Client: The target is a CheW-like domain-containing protein from Halieaceae, possibly a single domain of it. The site spans several strands and neighboring loops.

Target sequence: MSTDAFQTLRALSQQVIDFAAPVPATQELIQNWHGAAFDVLGTRCVISADETRMIVDLGDTIPLPGVKHWVRGLANVGGRVVAISDLTSFLSGGAKTSGGKQALIVNGRGIHTGLMIEQSYGGVRLSTEQLRTDIQVADELQPYISGVFSTNDGDYALFDTSKLLIDANFTEASVITSS

Starting minibinder: SPYAGLSDEERKAEMREDGEKIFRKVEKKLGVDSKEPREEFERILNLPEKQSPDSIPLKVFFREH

Computed backbone of the complex, before any changes:
């Protein structure tokens, strides 16, 4: 389907409007939601711009002794030390890893941390009218997903970091919180 | 706890030593200042005994600075 088909439909629509009826009350979707798109567990996800300000390529990391396998360690992010966890590894119980060095830097609930992801697709704008709460994702992801944007370009699972940052399975993963 | 059986002061001393090893690695290998997390760690260690942690809290490195 080319742009010519769209122009043809528009022309026919205007012809009907001009002769017979008021303009149909058709509303285009308002792209009122902003965030970043990424892959985790082979699933295309999005995260709100309110929860992350940056995606970074990690340099070297310092491993921490006695932490769960998904805790990658500490890294230099923008001149600050940041704790880094591999989100794919956490969700998969260690069966898989993100495989790269890209991380989402997330903020929320007084926490500033990095989550390694499989791939980033950069910024995205979506409509909250496309957000569905009845679409299932992989079981490992489901506890952290607050909905699925169902769009013409595919589905985007909405990753909600507040669900991750209150999850004891995630926060008790450190040598320090094991007490 | 890696510090089980220690008095409160012994526990804090061991925790400071362990934390110092981590902060030195951060400074040397990552090339970043660790002043803020060092200060937060010390603040946490000086909480009243019932609020003081049994291990080095990873949350020291989670916090906004």
């Amino acid at each position: 389907m080319s742009t010519d088909a769209f122009q043809t439909l528009r022309a026919l629509s205007q012809q009907v409007i001009d002769f017979a009826a008021p303009v149909p009350a058709t509303q285009e979707l308002i792209q009122n939601w902003h965030g970043a798109a990424f892959d985790v567990l082979g699933t295309r996800c999005v995260i709100s711009a309110d929860e992350t300000r940056m995606i970074v390529d990690l340099g070297d990391t310092i491993p921490l002794p006695g932490v769960k396998h998904w805790v990658r360690g500490l890294a230099n992010v923008g001149g600050r030390v940041v704790a880094i966890s591999d989100l794919t590894s956490f969700l998969s119980g260690g069966a898989k890893t993100s495989g790269g060095k890209q991380a989402l830097i997330v903020n929320g609930r007084g926490i500033h941390t990095g989550l390694m992801i499989e791939q980033s697709y950069g910024g995205v704008r979506l409509s909250t009218e496309q957000l569905r709460t009845d679409i299932q994702v992989a079981d490992e992801l489901q506890p952290y997903i607050s909905g699925v944007f169902s769009t013409n370009d595919g589905d985007y699972a909405l990753f909600d970091t507040s669900k991750l940052l209150i999850d004891a399975n995630f926060t008790e993963a450190s040598v320090i919180t094991s007490s | 706890s890696p510090y089980a059986g220690l008095s409160d002061e012994e526990r804090k001393a061991e925790m400071r030593e362990d934390g110092e090893k981590i902060f030195r690695k951060v400074e040397k290998k990552l090339g970043v200042d660790s002043k803020e997390p060092r200060e937060e760690f010390e603040r946490i260690l000086n909480l009243p005994e019932k609020q003081s942690p049994d291990s080095i809290p990873l949350k020291v490195f989670f916090r906004e600075h």

Consultant: Every structure here is a computed model of the two proteins together, and every outcome a prediction rather than a measurement.

Client: What happens with the binder mutations L30V/F61R/R63Y?

Consultant: Predicted affinity falls sharply. In the starting design, binder Leu30 lies against target Ile62, Leu74 and Ala75, binder Phe61 covers target Leu74 and Val81, and binder Arg63 only grazes the surface. Shrinking one nonpolar side chain and putting a charge in place of another probably spoils this hydrophobic patch, but the mutant cannot be placed reliably. The start remains the working design.

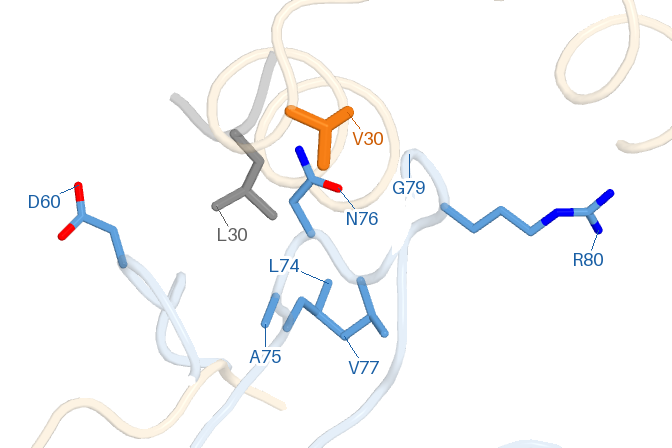
L30V superimposed on the earlier pose near target Leu74, Ala75 and Asn76, with the old side chain gray, the new one orange and target residues blue. Throughout, dashed lines are the polar contacts of just the one model drawn; the discussion ignores those that don't recur across predictions.

Client: What about L30Y/F62L?

Consultant: Predicted binding is much weaker, with no dependable pose. Tyrosine may be too bulky for the space binder Leu30 fills, while leucine may not reproduce the fit of binder Phe62 against target Ala83, Ile111 and Thr113. Either mutation could be responsible.

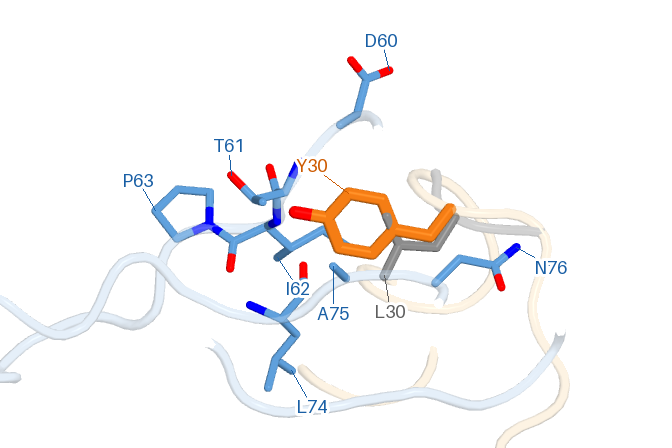
L30Y superimposed on the earlier pose near target Ile62, Leu74 and Asn76.

Client: And E36W/I56V?

Consultant: The pair is computed to be highly unfavorable. Binder Glu36 forms a salt bridge with target Arg80, which tryptophan cannot do, whereas binder Ile56 has no lasting target contact. Lost charge or added bulk may matter, though the mutant's placement is too uncertain to tell.

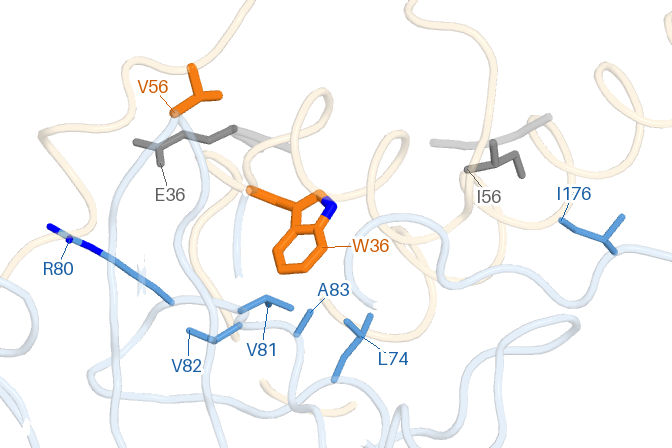
E36W/I56V, shown with target Arg80, Val81 and Ile176.

Client: What does P37Y do?

Consultant: Predicted affinity rises sharply. Binder Pro37, in the second helix, simply rests on target Val81. Tyrosine keeps that contact and hydrogen-bonds to the valine's backbone, and removing proline may also steady the helix. Elsewhere, binder Phe61 gains a backbone hydrogen bond with target Ala83. This mutant becomes the working design.

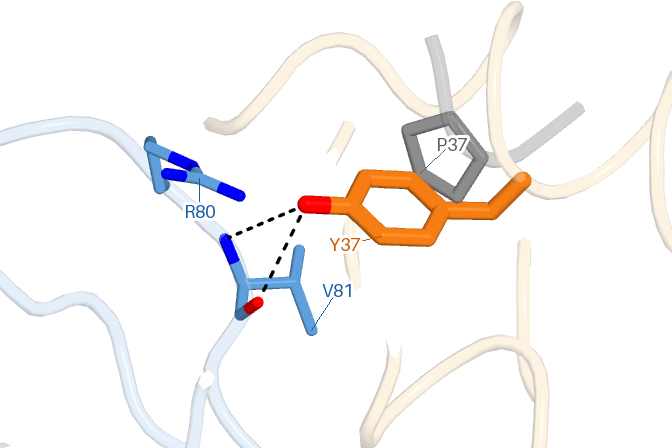
P37Y beside target Arg80 and Val81.

Client: How does L58W/F61L compare with that?

Consultant: The modelled interaction gets weaker. In the binder's third helix, Trp58 gains a hydrogen bond to the backbone of target Pro65 but leaves target Ser174. Binder Leu61 loses the phenylalanine's contact with target Val81 and its backbone bond to target Ala83. Those losses along the strand may outweigh the new bond.

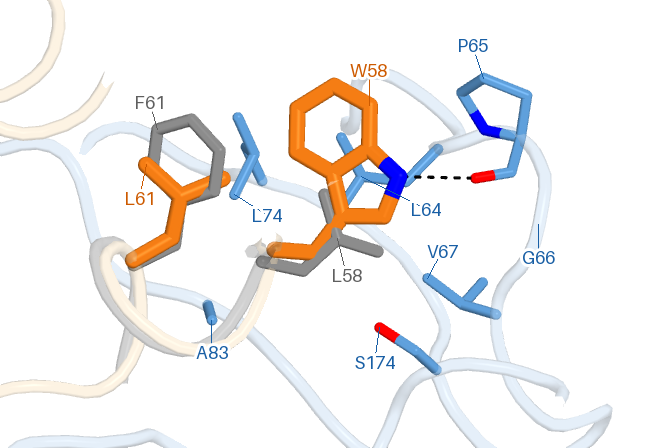
L58W/F61L among target Leu64, Pro65, Leu74 and Ala83.

Client: What about V32F?

Consultant: It is predicted to diminish binding greatly. Val32, in a binder loop, nestles against target Asn76, Gly79, Arg80 and Val81. The mutant has no trustworthy pose, so I can only infer that an aromatic ring is too large there.

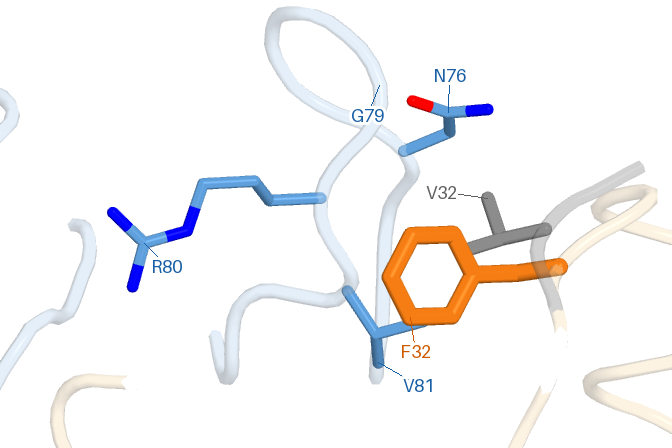
V32F near target Asn76, Gly79, Arg80 and Val81.

Client: And P57L/F62S?

Consultant: Predicted binding is stronger, and both mutations join the working design. Binder Ser62 gives up the ring's contacts with target Ala83 and Ala173 but keeps the backbone hydrogen bond to target His112. Binder Leu57 just brushes target Leu64, where proline had no steady contact. Replacing a helical proline may help the binder settle, but the two effects cannot be separated.

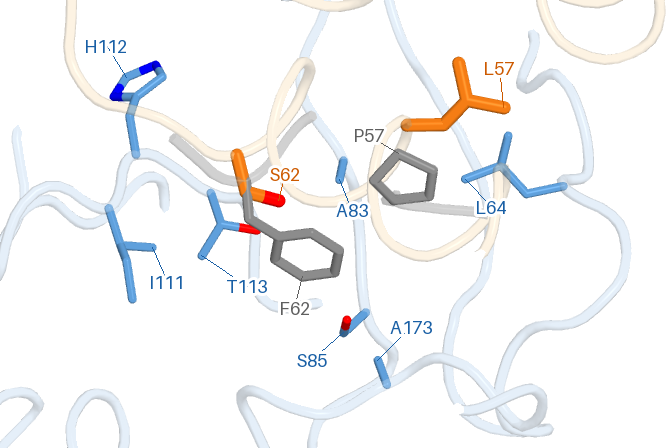
P57L/F62S with target Leu64, Ala83, His112 and Ala173.

Client: How does L30K/E64D fare?

Consultant: The modelled interaction gets far weaker, and the binder sits differently. Binder Leu30 had occupied the hydrophobic patch, and binder Glu64 had hydrogen-bonded to target Gly110; neither replacement holds a target contact. Burying a charged lysine would be costly, a plausible cause, although the shorter aspartate may contribute.

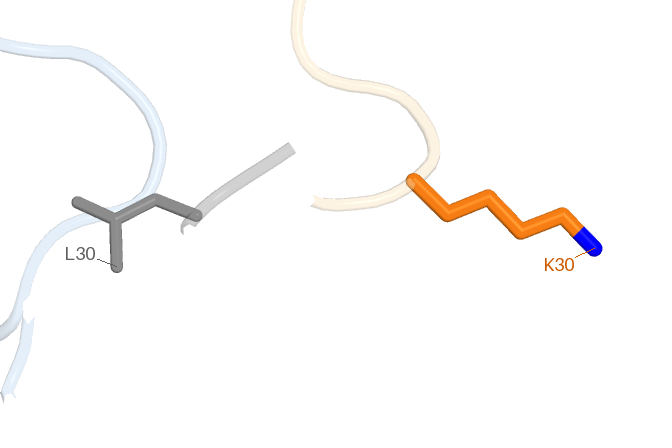
L30K, with the earlier binder superimposed on the mutant's pose.

Client: What happens with L58V/S62W?

Consultant: Predicted affinity is essentially unchanged. Binder Val58 no longer reaches target Leu64 and Val67, while binder Trp62 adds contacts with target Leu64, Val71, Ala83 and Ala173. The larger side chain may compensate for the smaller one. The working design stays as it is.

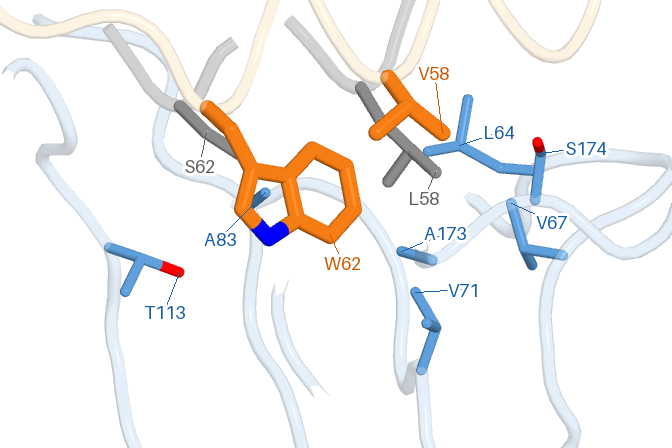
L58V/S62W among target Leu64, Val67, Val71 and Ala83.

Client: And Y37L/S52P/R63I?

Consultant: Predicted binding is far weaker. Binder Leu37 still touches target Val81 but cannot hydrogen-bond through its side chain. Binder Pro52 loses the serine's hydrogen bonds to target Ser174 and Ile176, while binder Ile63 preserves the backbone bond to target Arg80. The missing polar links are the likeliest explanation.

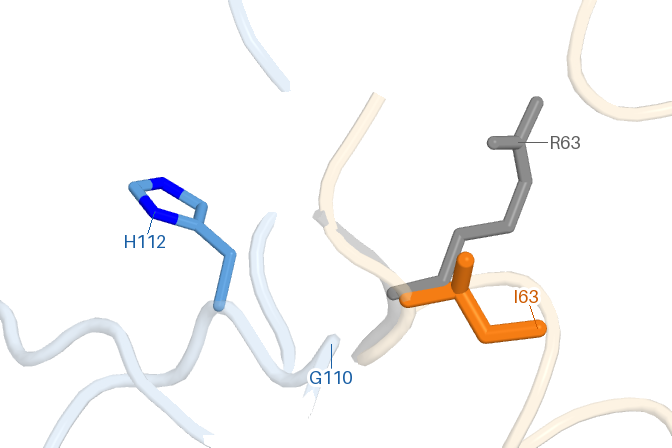
R63I near target Gly110 and His112.

Client: What about E14K/D54A/H65N?

Consultant: This combination is predicted to boost binding, and it becomes the working design. Binder position 14 has no steady target contact either way. Binder Ala54 keeps target Gly66 but loses Pro65, and binder Asn65 touches target Arg80 less than histidine did. These contacts do not explain the gain.

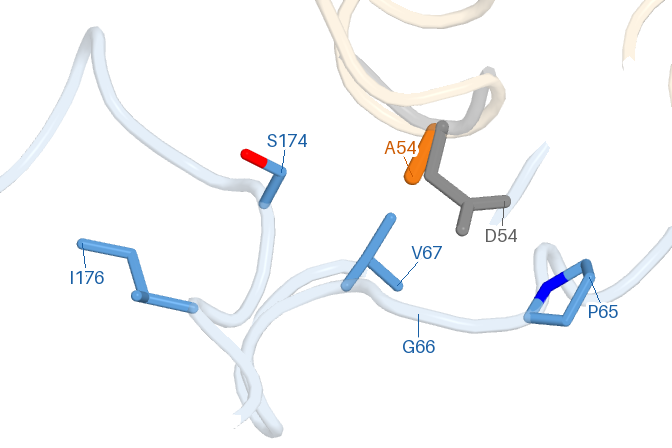
D54A beside target Pro65, Gly66 and Val67.

Client: How does P2S/I22K/S62Q do?

Consultant: Predicted affinity falls. Binder Lys22 stays on target Leu64 and adds a hydrogen bond to the backbone of target Pro63, binder Gln62 reaches target Ala83, and binder Ser2 loses only a glancing contact. However, binder Val26 parts from target Ile62. Polar groups against nonpolar surface may cost more than the added contacts return.

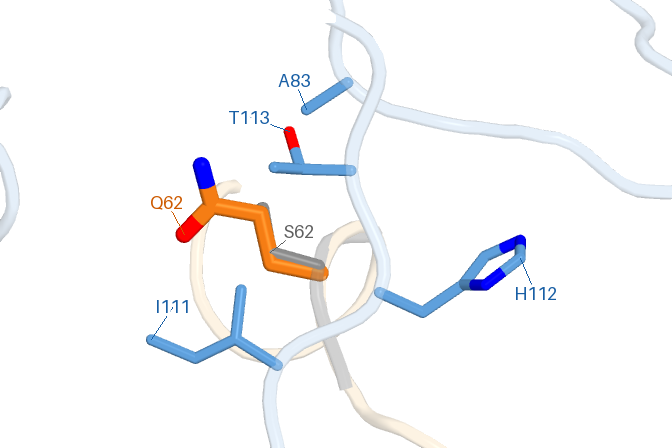
S62Q with target Ala83, Ile111, His112 and Thr113.

Client: And Y37F alone?

Consultant: It is computed to be unfavorable. Binder Phe37 retains the contact with target Val81 but lacks the hydroxyl that bonds to its backbone. Since that is the only chemical difference, the hydrogen bond appears to contribute in its own right.

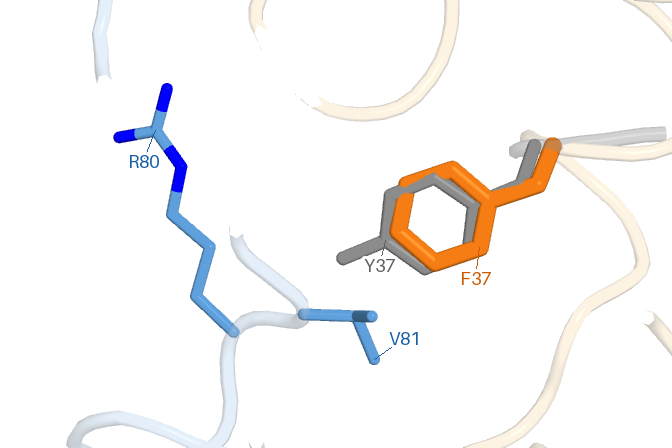
Y37F beside target Arg80 and Val81.

Client: What does A4E/K25A/E64A do?

Consultant: Predicted binding holds about level, so the mutant is not carried forward. Binder position 4 stays off the interface, and binder Ala25 still meets target Ile62. Binder Ala64 loses the glutamate's side-chain hydrogen bond to target Gly110 but keeps the backbone one, suggesting that the main chain matters more here.

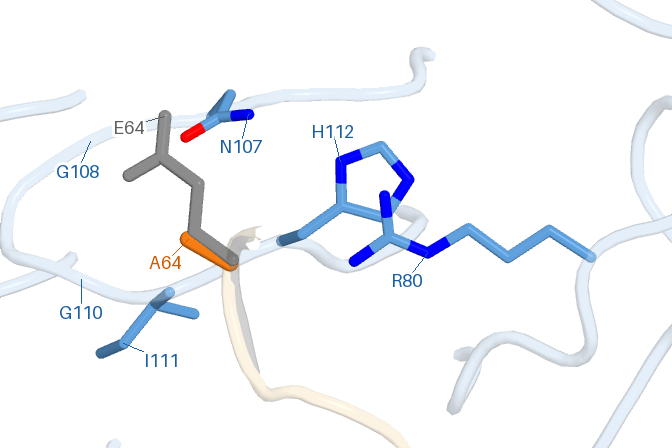
E64A near target Asn107, Gly110 and Ile111.

Client: And V26I/A54V/L58F?

Consultant: The modelled interaction gets weaker. Binder Ile26 adds target Leu74 to its contacts, and binder Val54 adds target Val67 and Ser174. But binder Phe58 shifts from target Leu64 and Val67 toward Val71 and Ala83, and binder Leu30 loses target Leu74. Enlarging these side chains together may displace packing that already fits.

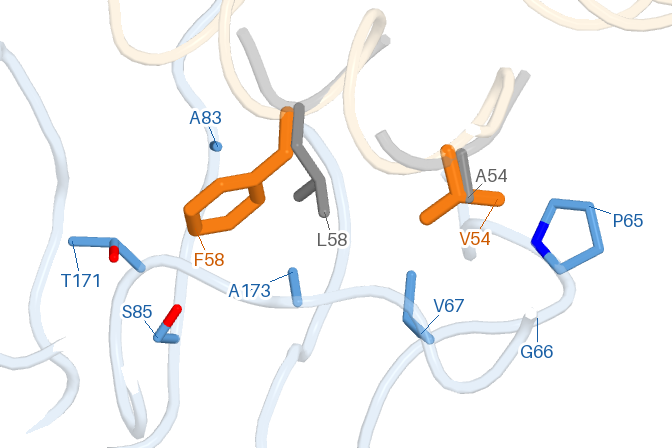
A54V/L58F among target Gly66, Val67, Ala83 and Ala173.

Client: Which design ranks highest overall?

Consultant: The one carrying E14K/P37Y/D54A/P57L/F62S/H65N. Its predicted binding is far stronger than the start's, and its interface is modelled with confidence.

Its sequence: SPYAGLSDEERKAKMREDGEKIFRKVEKKLGVDSKEYREEFERILNLPEKQSPASILLKVFSREN

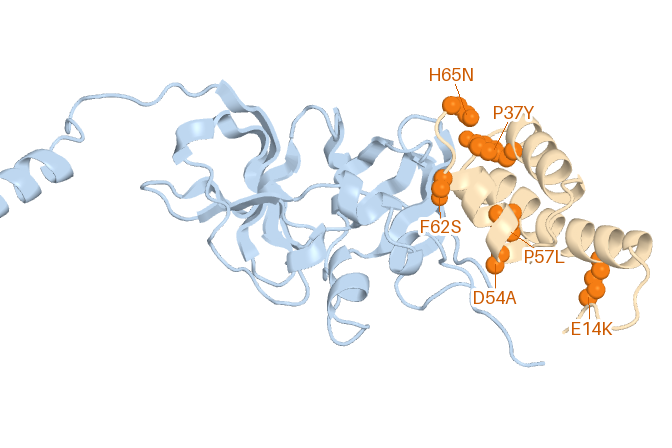
The whole final complex, with the target pale blue, the binder pale orange and side chains that differ from the start as orange spheres.

Client: So what does this target want from a binder?

Consultant: The predictions favor a closely fitted hydrophobic center edged by hydrogen bonds to the target's backbone. The clearest preference is tyrosine at binder position 37, which both covers target Val81 and bonds to it. Binder Leu30 and Phe61 cover the patch around target Leu74, and binder Ile22 and Leu58 meet target Leu64. Nonpolar side chains seem to suit all four, though that evidence comes from combined mutations. Binder positions 62 and 64 bond through their backbones to target His112 and Gly110, respectively, and can be small.

The predictions argue against a bulky ring at binder position 32 and against losing the hydroxyl at 37. More tentatively, they disfavor resizing Leu30, putting charge into the hydrophobic center and keeping prolines in the interface helices. Extra contacts alone do not ensure higher predicted affinity.